Recognition of an AbiV family protein by a helical minibinder

A protein surface that mixes hydrocarbon with charge poses a problem for any partner: water must be displaced from the apolar groups without leaving the charged ones buried and unpaired. The largely helical site considered here, on the AbiV family abortive infection protein from Chryseobacterium, is such a surface.

Target sequence: MTVGRETLEKAILNALNNAKELYEEGEILKREKKYARAYTLFHLAIEEVGKVYVIFKYLLANDYSDKKLKKFDTEFRQHKTKIDLSTNIDVFALWAKDGALSDQILENATYSKEQIDKLNNLKNFSLYSFILNGNSYNPSDVIGSEDVDQINLIAEYRIKGTEDLTNIFLSDLDRLIGVVAKSKIENINTTSK

Starting minibinder: MTQNEKFAKRLSEAKDLDELVEIIAEAFGVNEEFTEDLRELADEGNLALLSAVAMYKIAEAQE

All structures and outcomes below are computed, and none is confirmed by experiment. Each mutant is made from the incumbent, the best design so far, and compared with it. The first incumbent is the starting binder, which cannot be placed on the target with confidence.

Mutant 1. With F28M, in binder helix 2, predicted affinity is diminished versus the incumbent. A rigid aromatic ring gives way to a flexible thioether that is still apolar. Neither design has a dependable pose, so no contact can account for the decline, and F28 stays.

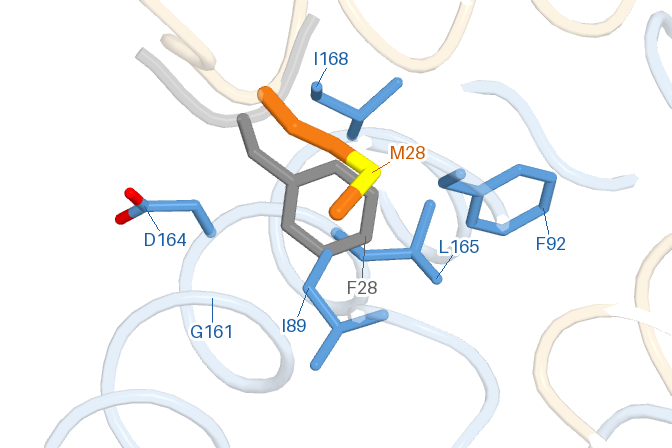
F28M near target I89, F92, L165 and I168, with the old binder laid onto the new pose, the old side chain gray, the new one orange and target residues blue. Throughout, dashed lines are the polar contacts of just the one model drawn; the text goes by what most predictions agree on, which may be fewer bonds.

Mutant 2. For D37K, in binder helix 3, computed affinity is lower than the incumbent's. The replacement reverses a charge and lengthens the side chain, but the binder's placement is uncertain both before and after, and no charged partner can be identified. The aspartate is kept.

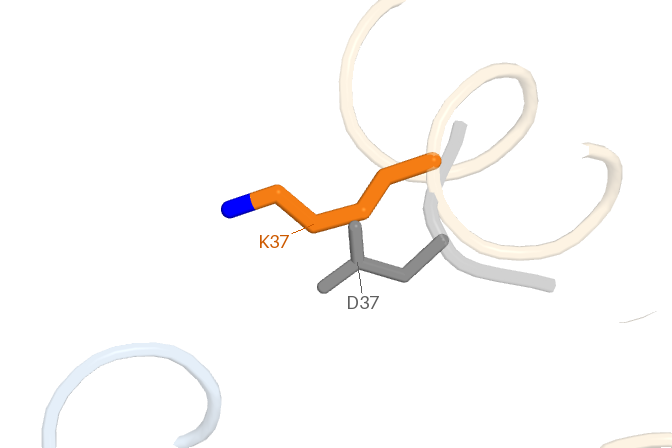
D37K, with the old binder laid onto the new pose and no target residue close enough to be drawn.

Mutant 3. The predicted binding outlook for N31V, in a binder loop, is negative. Valine lacks asparagine's hydrogen-bonding amide and tolerates fewer backbone conformations. Either difference might matter in a loop, although neither complex is defined well enough to tell. N31 remains.

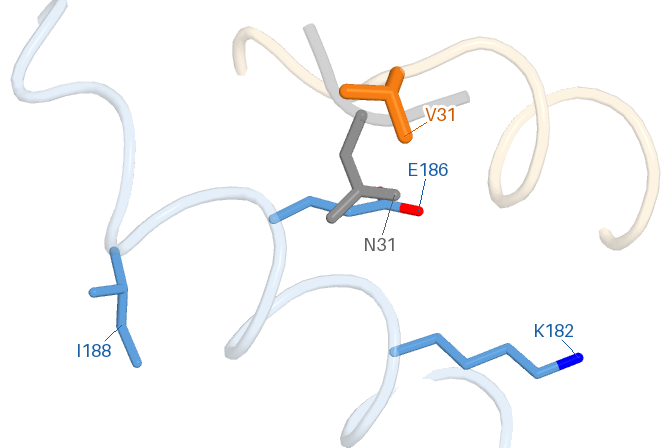
N31V with target K182, E186 and I188.

Mutant 4. By the model's reckoning, Y56Q makes a weaker binder than the incumbent. This position in binder helix 4 keeps a polar tip but loses its broad aromatic face. With no reliable binding geometry for either design, the cause stays open, and tyrosine is retained.

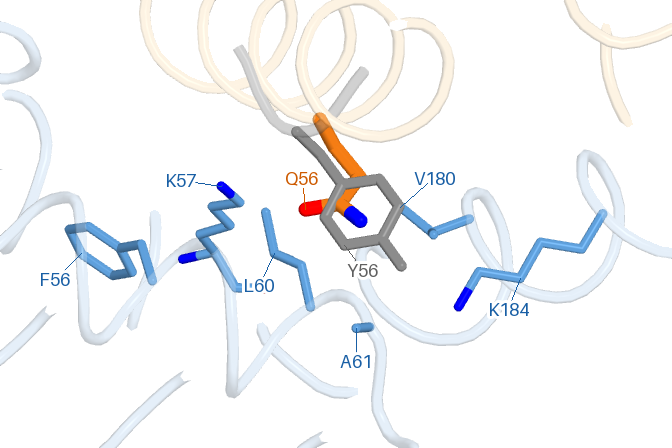
Y56Q with target F56, K57, L60, A61 and V180.

Mutant 5. Where M55Q is made, also in binder helix 4, expected affinity slips. Glutamine has roughly the reach of methionine but is costlier to remove from water, which may indicate a preference for an apolar residue. Neither design docks convincingly enough to confirm this, and the replacement is dropped.

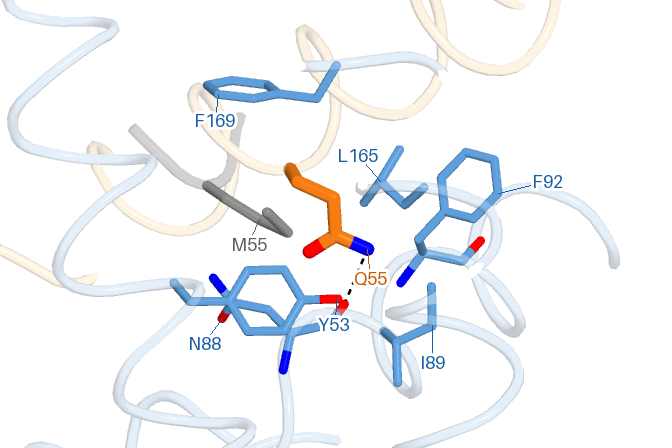
M55Q with target Y53, N88, I89 and F92.

Mutant 6. According to the structural model, F34Q decreases binding to the target. Binder helix 3 trades a hydrophobic ring for a neutral amide. The loss of apolar surface could be responsible, but both poses are too doubtful to assign contacts. F34 is kept.

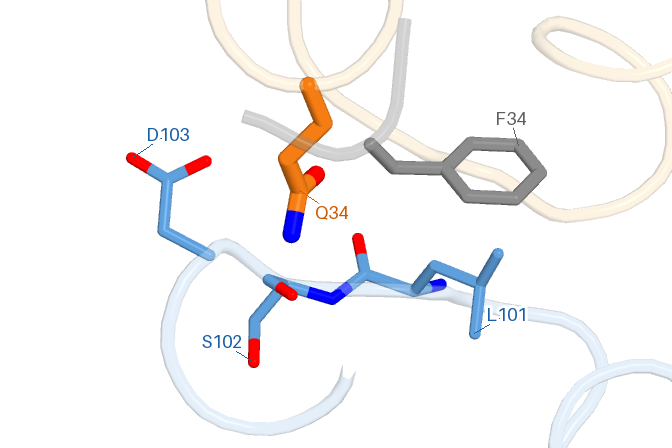
F34Q near target L101, S102 and D103, with the old binder laid onto the new pose.

Mutant 7. With E44L, in binder helix 3, predicted affinity falls below the incumbent's. Leucine removes a negative charge and adds hydrocarbon, and the binding mode remains unresolved. Extra hydrophobicity alone is apparently insufficient at this position, so the glutamate stays.

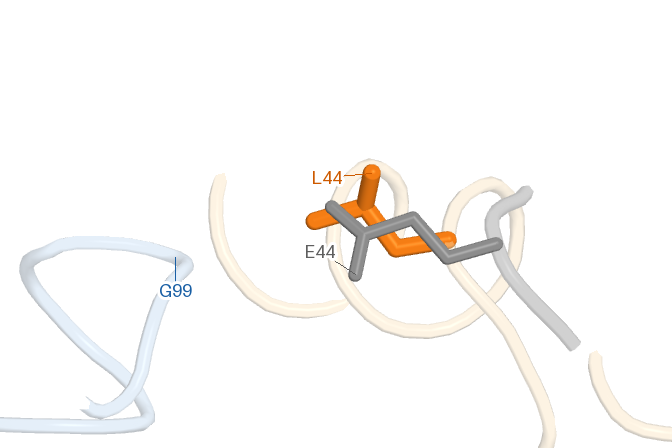
E44L near target G99, with the old binder laid onto the new pose.

Mutant 8. For N46L, computed target affinity is lower. The position lies in the loop just before binder helix 4. Asparagine often caps the start of a helix, which leucine's side chain cannot do, but this is conjecture, and neither complex offers trustworthy contacts. The starting design remains the incumbent.

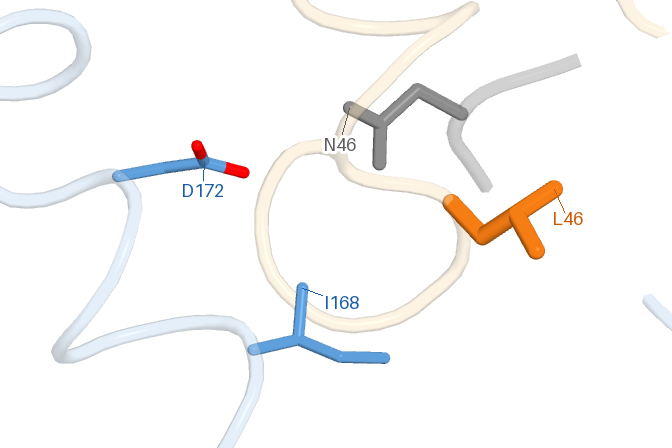
N46L with target I168 and D172.

Mutant 9. The predicted binding outlook for L47V, in binder helix 4, is positive. Whereas the leucine design has no settled placement, the mutant adopts a confident one, with V47 resting against target W95. A shorter apolar side chain may fit beside the indole ring more easily and let the helix seat itself, although there are no earlier contacts for comparison. L47V is carried forward.

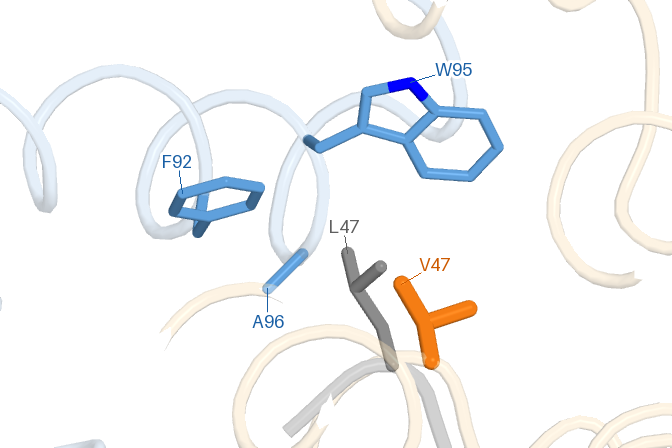
L47V with target F92, W95 and A96.

Mutant 10. By the model's reckoning, F34E makes a far weaker binder than the incumbent. The phenyl ring on binder helix 3 lies against target V179, K182 and S183, and with glutamate in its place the complex loses its defined pose. Although a carboxylate might seem a natural partner for K182, much of a lysine side chain is hydrocarbon. Since neutral glutamine also fares worse here, the likely need is for an apolar surface to cover that stem and V179. F34 stays.

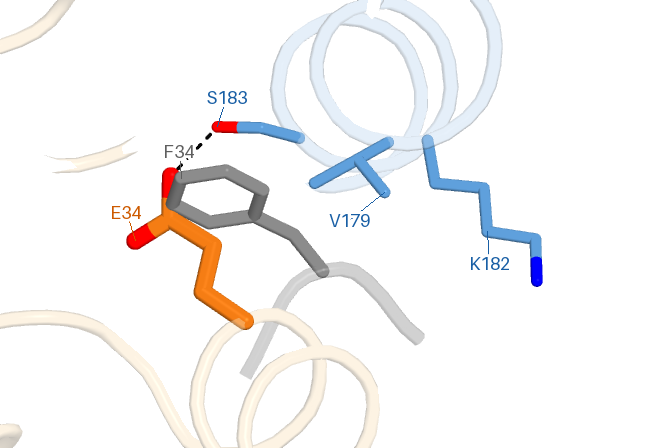
F34E with target V179, K182 and S183.

Mutant 11. Where M55W is made, expected affinity climbs. From binder helix 4, methionine meets target Y53, I89 and F92. Tryptophan keeps Y53 and F92, gives up I89, and reaches F56, K57 and N88, while binder Q62 loses its contact with target L85. The broad indole plausibly fills this aromatic region more fully, a reading consistent with the poorer showing of polar glutamine at the same position. M55W joins L47V in the incumbent.

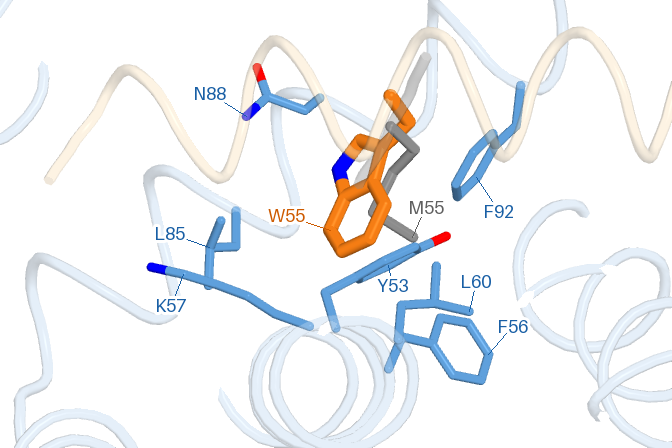
M55W with target Y53, F56, K57, N88 and F92.

Mutant 12. According to the structural model, N4S weakens binding. The asparagine in binder helix 1 only grazes target T110, and serine has no persistent partner. Elsewhere, binder V53 gains packing against target V179 and binder K57 a hydrogen bond to target S183, while binder F28 parts from S183 and binder Q62 loses its hydrogen bond to target D84. The decline may reflect this redistribution, but no single contact explains it. N4 is retained.

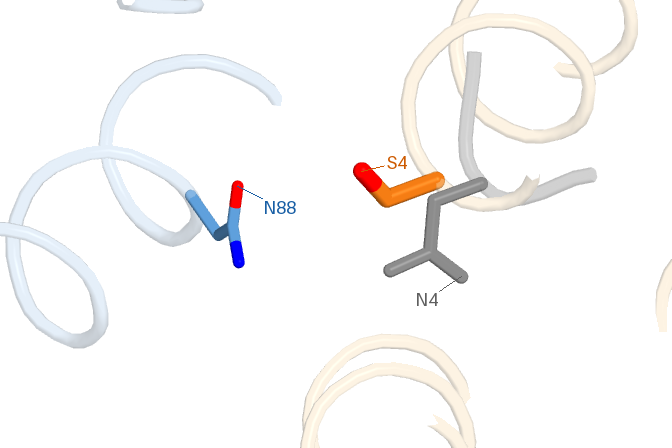
N4S with target N88.

Mutant 13. With A14S, in a binder loop, predicted affinity is diminished. The replacement adds a hydroxyl to a small side chain. Neither residue engages the target consistently, so the contacts leave the result unexplained, and alanine stays.

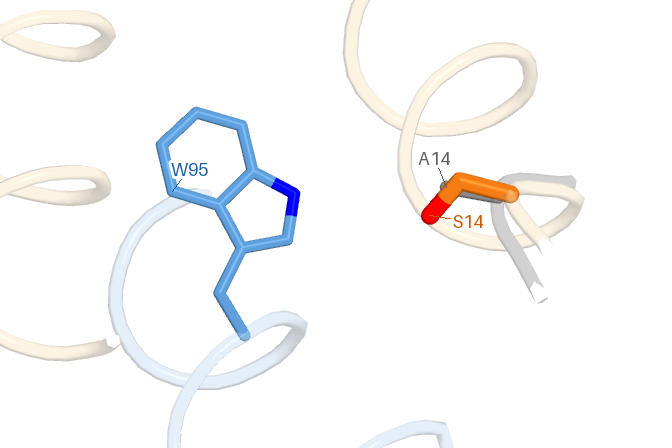
A14S with target W95.

Mutant 14. For L41K, in binder helix 3, computed affinity is far lower than the incumbent's. Leucine leans on target R175, whereas the lysine mutant can no longer be positioned reliably. The replacement probably both removes a branched apolar surface suited to the arginine's side chain and brings positive charges together. L41 is kept.

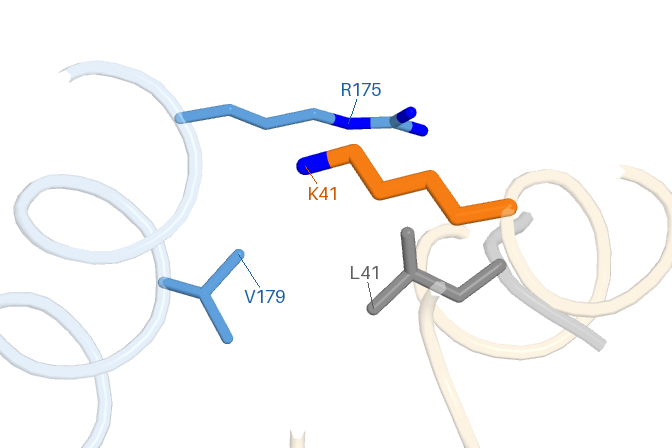
L41K with target R175 and V179, the mutant laid onto the earlier design's pose.

Mutant 15. The predicted binding outlook for A52F, in binder helix 4, is positive. Alanine's methyl group reaches only target L176. Phenylalanine preserves that contact and extends to target F56, L165, I168 and F169, which suggests that it occupies hydrophobic space left vacant by the smaller residue. Binder Q62 loses its hydrogen bond to target D84, and binder E63 its packing against target K57, but the added burial appears to outweigh these losses. A52F is carried forward.

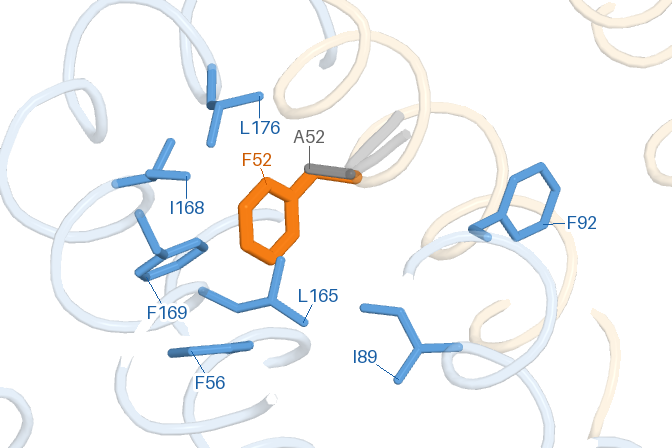
A52F with target F56, L165, I168, F169 and L176.

The best design overall is L47V/A52F/M55W. It has a confidently modelled interface and is predicted to bind far better than the starting design.

Final sequence: MTQNEKFAKRLSEAKDLDELVEIIAEAFGVNEEFTEDLRELADEGNVALLSFVAWYKIAEAQE

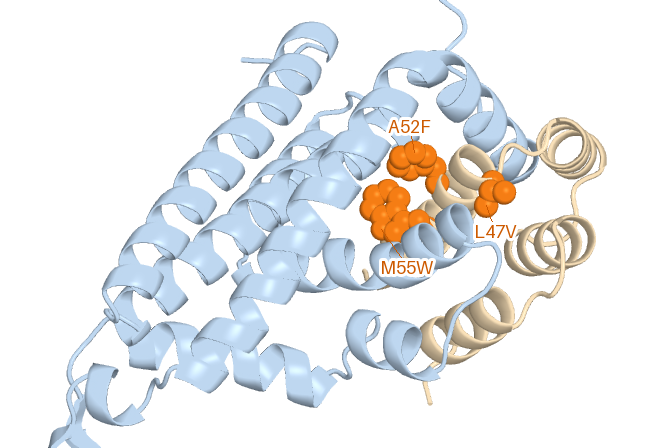
The whole final complex, with the target pale blue, the binder pale orange and the side chains of L47V/A52F/M55W as orange spheres.

For this target, the predictions favor an apolar core built on binder helix 4, with side chains sized to their surroundings. Large aromatics suit positions 52 and 55: in the final complex, F52 meets target F56, L165, I168, F169 and L176, and W55 meets target Y53, F56, K57 and I89. Beside them, binder Y56 covers target K57, L60, A61 and V180. At position 47, against target W95, compact valine is preferred to leucine.

Beyond that helix, the predictions favor keeping hydrophobic side chains even where they face polar residues: binder F28 against target S183, F34 against V179, K182 and S183, and L41 against R175. Polar pairings complete the interface. Binder D37 and E44 form salt bridges with target K182 and R175 respectively, and binder N31 hydrogen-bonds to the backbone of K182. The replacements most clearly to avoid are glutamate at 34 and lysine at 41, each of which puts a charge in place of apolar packing. Glutamine at 34, 55 or 56 is also disfavored, as is exchanging the acids at 37 and 44 for lysine and leucine.